# Substitutions in a minibinder against a Tenacibaculum YceI-like protein

The target was a lipid/polyisoprenoid-binding YceI-like domain-containing protein from Tenacibaculum, and the sequence used may represent a single domain. Its binding site combined a helical patch of aromatic, aliphatic and charged residues with a strand tyrosine and loops bearing hydrophobic side chains.

Target sequence: MKKIIPLMLVFLSAFQIHSQKLTQDVSKTTVVFKIKYFGSYVDALFTKVDIDGNFDQKDLESSFLNATIDVNSFDTNNSYRDKILSEDYFDVKNHPTITLKSTEIEKVAVNLYNLKADLNIKGTTKSVTLPLIVSENGNKISIKSGFTIDRLDYKVGKSSFLLSRKVITNVNFLAVK

Starting sequence of the 63-residue minibinder: MSVAGFYSASLEFLRQSKAARGKVSEDDKREFFKFSVAELPDKEEELKKLLLAAIEQFKKENQ

In the starting model, binder helix 1 lay against the target loop residues F38, F161 and L162. Helix 2 met the same loops and extended across target Y37, N78 and the helical patch of Y80, R81, I84, L85, D88 and Y89. All structures and binding outcomes described here were computed, not measured. Each variant was made from, and compared with, the best design up to that point, termed the baseline.

## 1. A9R

The A9R substitution was predicted to enhance binding greatly. Binder A9, in helix 1, had only grazed target F38, whereas arginine packed against the ring, probably because its long side chain could span a gap that a methyl group could not. A salt bridge also appeared between binder D27 and target K158, so the benefit may not have been wholly local. This variant became the baseline.

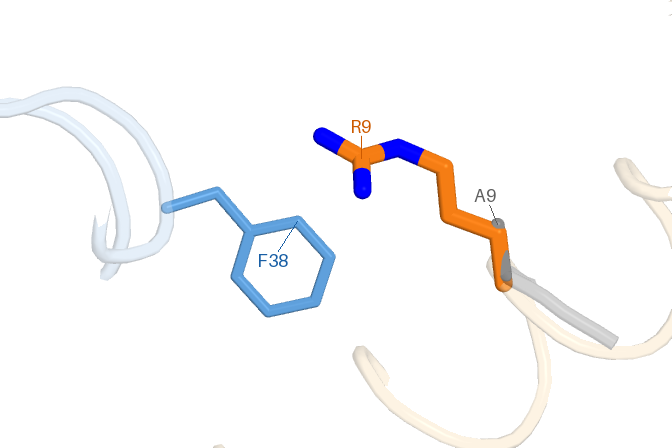
A9R beside target F38, with the old side chain in gray, the new one in orange and the target in blue. Dashes in these pictures mark polar contacts in a single prediction; the description keeps to bonds found in a majority of the models.

## 2. Q16E and F35W

Together, Q16E and F35W gave a large loss in predicted affinity. Position 16 of helix 1 stayed against target F161. In helix 2, binder F35 had nestled among target Y37, R81, I84, L85 and Y89; tryptophan gave up I84, reached L163 and formed a hydrogen bond to Y89. Elsewhere, binder E31 gained contact with target L162, while binder D28 stopped packing against F161. The larger ring may have shifted the helix, although the added charge at position 16 could also have contributed. Neither substitution was kept.

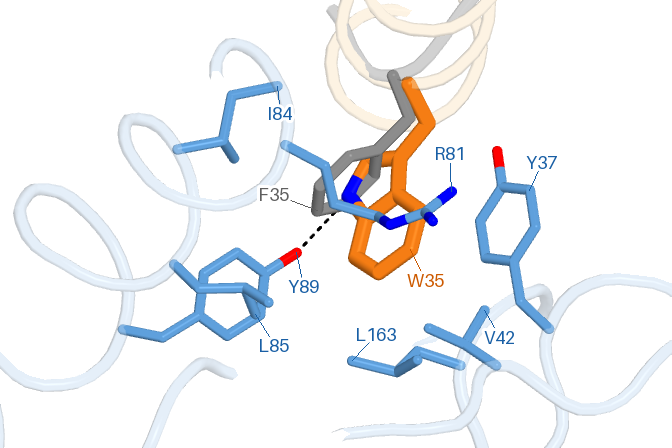
F35W among target Y37, R81, I84, L85, Y89 and L163.

## 3. Q16S

When the Q16S variant was set against the baseline, its computed binding was about the same. Serine touched target F161 as glutamine had, suggesting that this contact did not need the longer amide side chain. The baseline retained Q16.

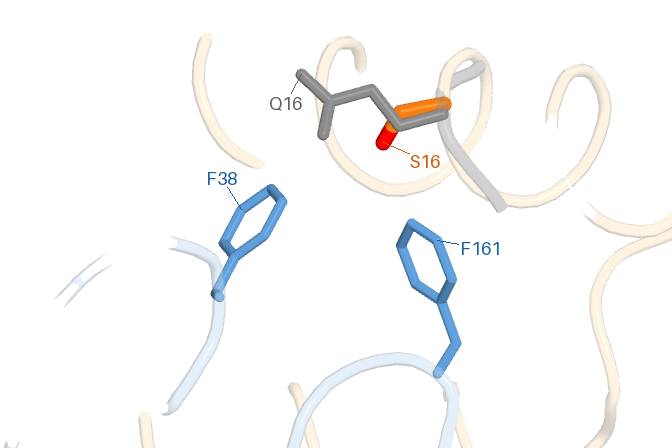
Q16S with target F38 and F161.

## 4. R9I

In the calculations, R9I appeared to compromise binding severely. Binder R9 had rested against target F38, but the variant could not be placed reliably on the target, leaving its contacts unknown. Isoleucine is hydrophobic but shorter and branched near the backbone, so it may have lacked the reach or shape to meet the ring. Arginine was retained.

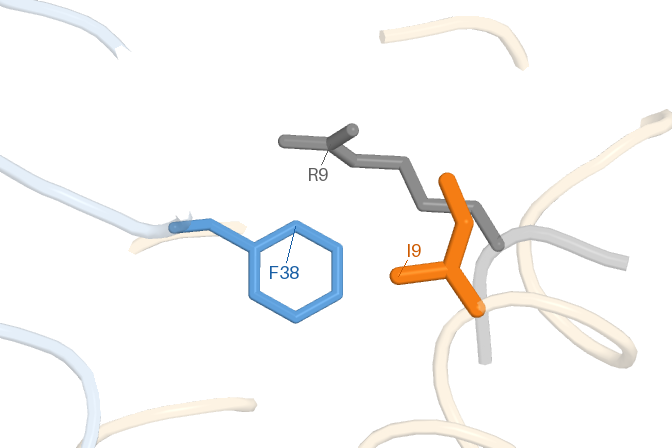
R9I next to target F38.

## 5. R21Q

The prediction for R21Q was essentially no change in binding. In the baseline, R21 of binder helix 1 lay against target F161 and formed hydrogen bonds to S159 and the backbone of S160. Glutamine preserved only the F161 contact. The hydrogen bonds therefore seemed to add little, as is common where water competes for the same groups. The substitution was not carried forward.

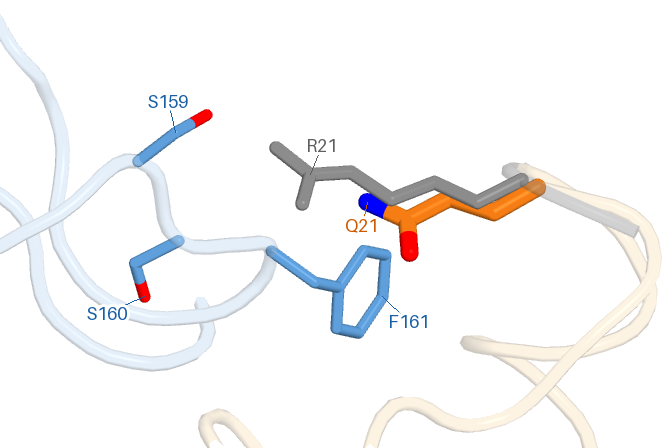
R21Q alongside target S159, S160 and F161.

## 6. Q16K and S17A

Combining Q16K with S17A probably made no real difference to affinity, as modelled. Both helix 1 positions contacted target F161 before and after the change. The substitutions could each have been neutral or could have offset one another, and the baseline stayed as it was.

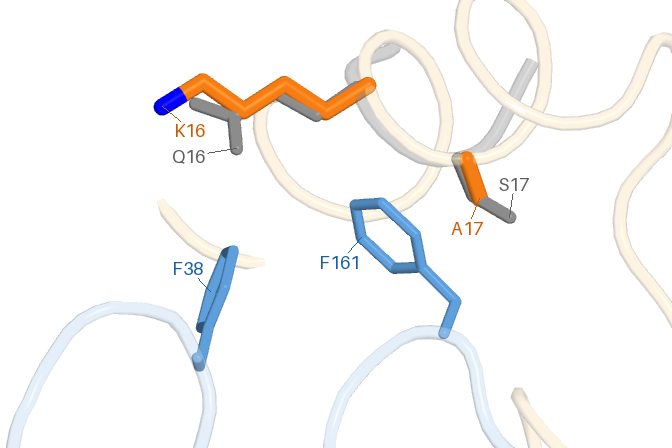
Q16K and S17A with target F38 and F161.

## 7. R9V

Compared with the baseline, the R9V variant was inferior in predicted binding. Valine made only glancing contact with target F38, much as the original alanine had. Taken with the alanine and isoleucine results, this suggested that reach mattered more than hydrophobicity at binder position 9. R9 stayed in place.

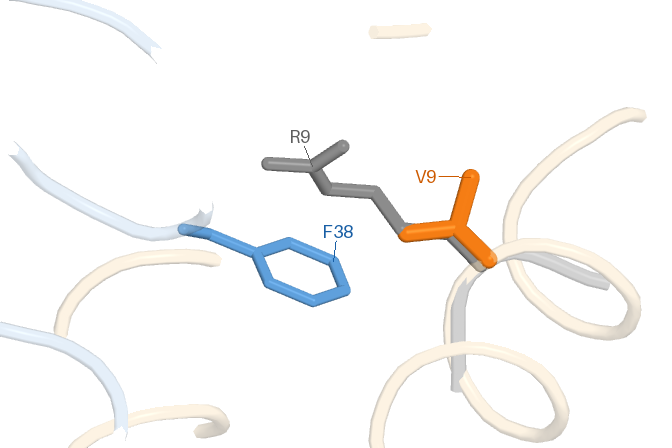
R9V near target F38.

## 8. D28H and F32V

According to the model, D28H with F32V appeared to weaken binding sharply. In helix 2, binder D28 had packed against target F161 and hydrogen-bonded to its backbone, while binder F32 lay against target F38 and L162. No dependable bound arrangement emerged for the variant. Histidine may have been a poor replacement for the carboxylate, and valine may have left a hydrophobic gap, but the effects could not be separated. Both were discarded.

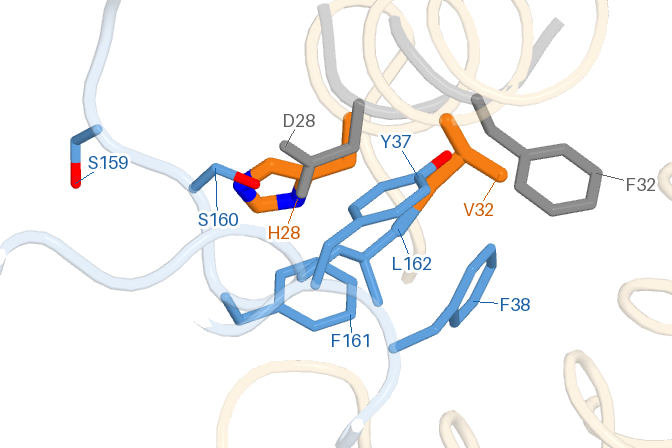
D28H and F32V with target Y37, F38 and the loop from S159 to L162.

## 9. E39F

E39F was predicted to reduce binding greatly. Binder E39, near the end of helix 2, had formed a salt bridge with target R81, and the variant's position on the target was uncertain. Phenylalanine removed the complementary charge and added bulk, either of which could have accounted for the loss. Glutamate was kept.

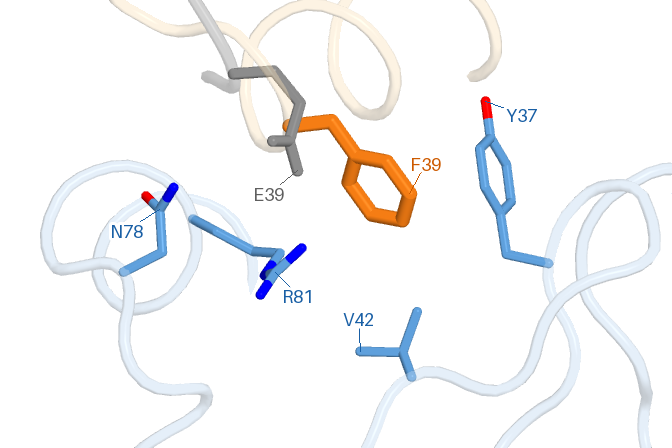
E39F with target Y37, V42, N78 and R81.

## 10. K34H

For K34H, the model pointed to a large loss in affinity. Binder K34, in helix 2, had used both parts of its side chain, laying its hydrocarbon stem against target I84 and pairing its charge with D88. The variant gave no trustworthy complex. Histidine, being shorter and mostly uncharged at neutral pH, probably could not fill both roles, and it was not adopted.

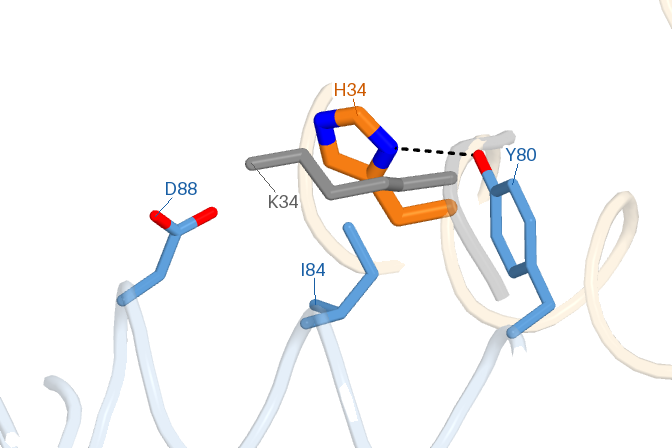
K34H with target Y80, I84 and D88.

## 11. Q16S and S17A

Set against the baseline, the variant carrying Q16S and S17A showed superior predicted binding. Both positions still touched target F161, so the contacts did not explain the gain. Q16S alone had been neutral, as had S17A paired with Q16K, which suggested that alanine helped when its neighbour was serine. Its preference for helices may have steadied this stretch, but S17A was never tested alone. Both substitutions joined R9 in the new baseline.

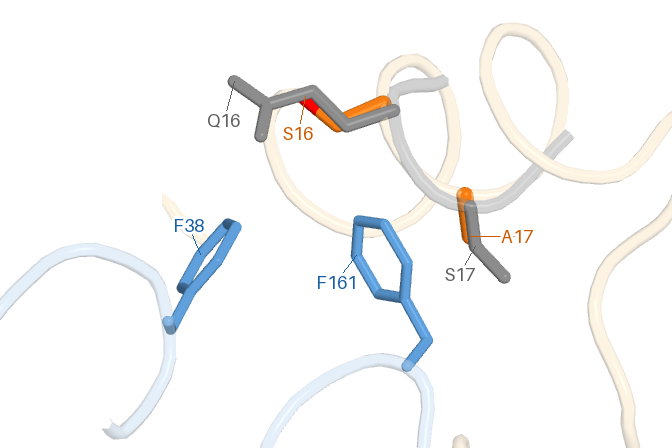
Q16S and S17A beside target F38 and F161.

## 12. A38L and E39K

In the computation, A38L with E39K appeared to impair binding severely. Binder A38 had sat against target Y80 and R81, with its backbone hydrogen-bonded to N78, and binder E39 had paired with R81. The variant could not be positioned with confidence. Leucine may have crowded a close approach of helix 2, and lysine may have been repelled by R81, but neither cause was isolated. The pair was dropped.

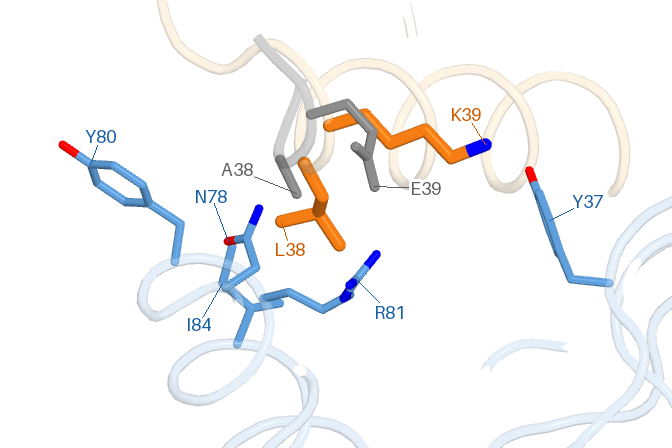
A38L and E39K with target Y37, N78, Y80, R81 and I84.

## 13. K29A

The predicted effect of K29A was reduced binding. Neither lysine nor alanine at this helix 2 position made a persistent contact with the target, so the interface offered no explanation. An indirect effect on the binder's fold or charge was possible. K29 was retained.

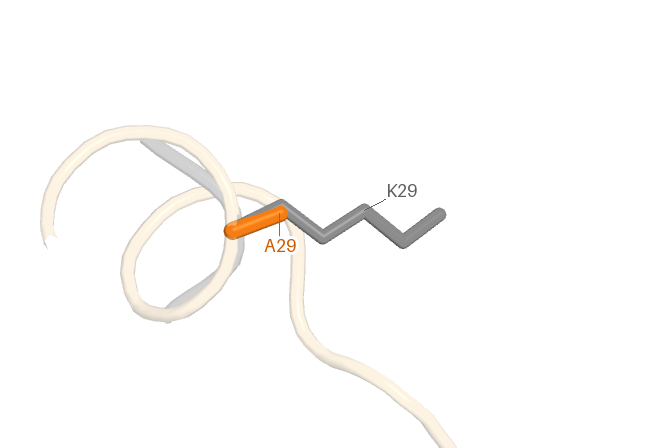
K29A, with no target residue near enough to be drawn.

## 14. E12D and R21K

Pairing E12D with R21K led to a steep fall in expected affinity, although both helix 1 substitutions preserved charge. Binder E12 had packed against target F38, which the shorter aspartate scarcely reached. Lysine at position 21 stayed against target F161 but lacked arginine's hydrogen bond to the S160 backbone, and binder D28 lost its bond to the F161 backbone. Because R21Q had been tolerated in an earlier baseline, the changes at F38 and the F161 backbone seemed the likelier causes, though neither substitution was tested alone. Neither was kept.

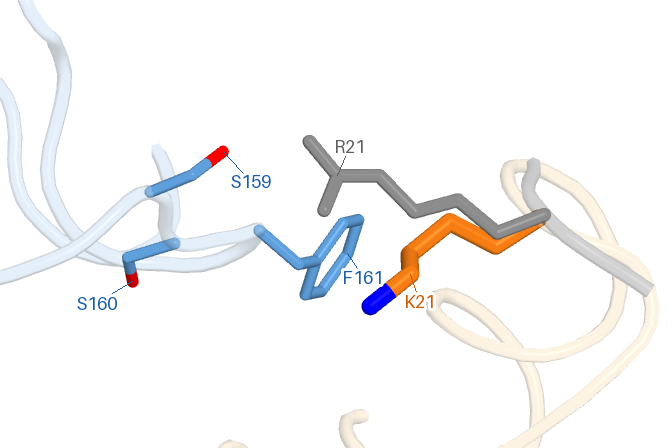
R21K beside target S159, S160 and F161.

## 15. F13Y

Relative to the baseline, the F13Y variant was far inferior in modelled binding. Tyrosine at this helix 1 position met target F38, F161 and L162, just as phenylalanine had, but the hydrogen bond from binder D28 to the F161 backbone disappeared. The added hydroxyl may have been hard to accommodate in this hydrophobic cluster and disturbed the nearby bond. F13 remained.

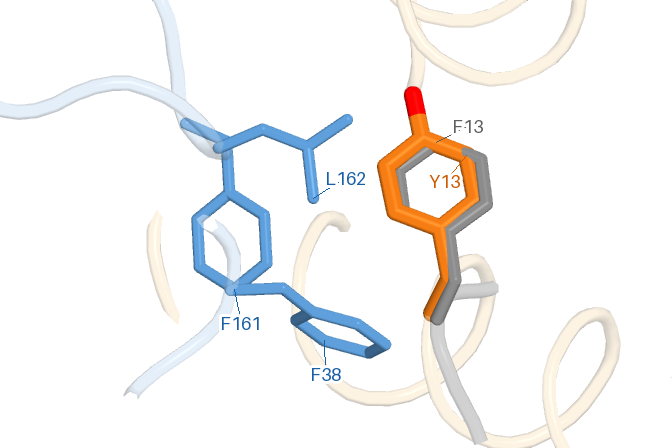
F13Y among target F38, F161 and L162.

## 16. S2T

By the model's estimate, S2T appeared to boost binding. Position 2 lay in a loop at the binder's N-terminus, and neither residue there contacted the target steadily, leaving the gain unexplained. The substitution was carried forward.

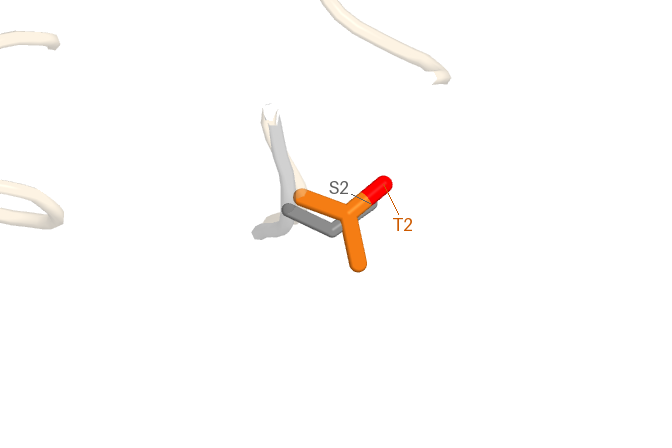
S2T, with no target residue close enough to show.

## The final design and what the predictions favored

The best design overall carried S2T, A9R, Q16S and S17A. Its predicted binding was far better than that of the starting design, and its interface was modelled with confidence.

Final sequence: MTVAGFYSRSLEFLRSAKAARGKVSEDDKREFFKFSVAELPDKEEELKKLLLAAIEQFKKENQ

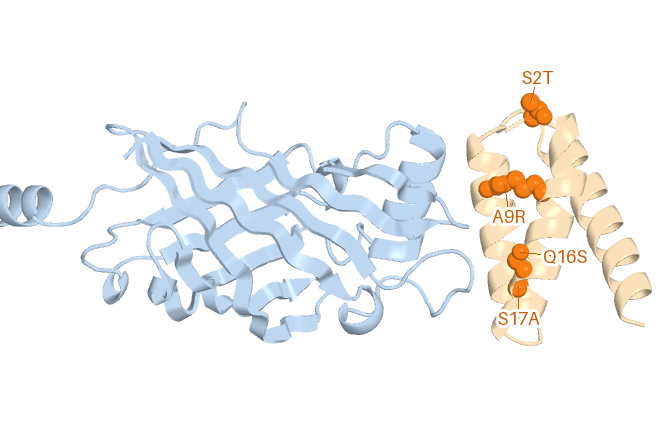
The final complex, with the target in pale blue, the binder in pale orange and side chains that differ from the start as orange spheres.

The predictions favored a binder that closely surrounded target F38, F161 and L162. Phenylalanines at binder positions 13 and 32 formed the hydrophobic centre, and the long side chains of R9 and E12 reached F38. Beside F161, the small pair S16 and A17 was preferred, while position 21 accepted arginine or glutamine. The hydrogen bond from binder D28 to the F161 backbone seemed worth preserving, since variants that lost it fared much worse.

Along helix 2, the favored arrangement placed phenylalanine at position 35 between target Y37 and the helical patch, lysine at 34 against I84 and D88, and a small residue at 38 against Y80 and R81. Acidic binder residues supplied polar contacts, D27 with target K158 and E31 with Y89 and S160. Glutamate was also preferred at position 39, although its salt bridge to R81 was not among the final model's contacts.

The predictions disfavored short or β-branched residues at position 9, a ring hydroxyl at 13, histidine at 34 and phenylalanine at 39. The pairs Q16E/F35W, D28H/F32V, A38L/E39K and E12D/R21K were also unfavorable, with no blame assignable to a single member. Conservative substitutions were not reliably safe, and positions outside the interface mattered too, with threonine favored at 2 and lysine at 29.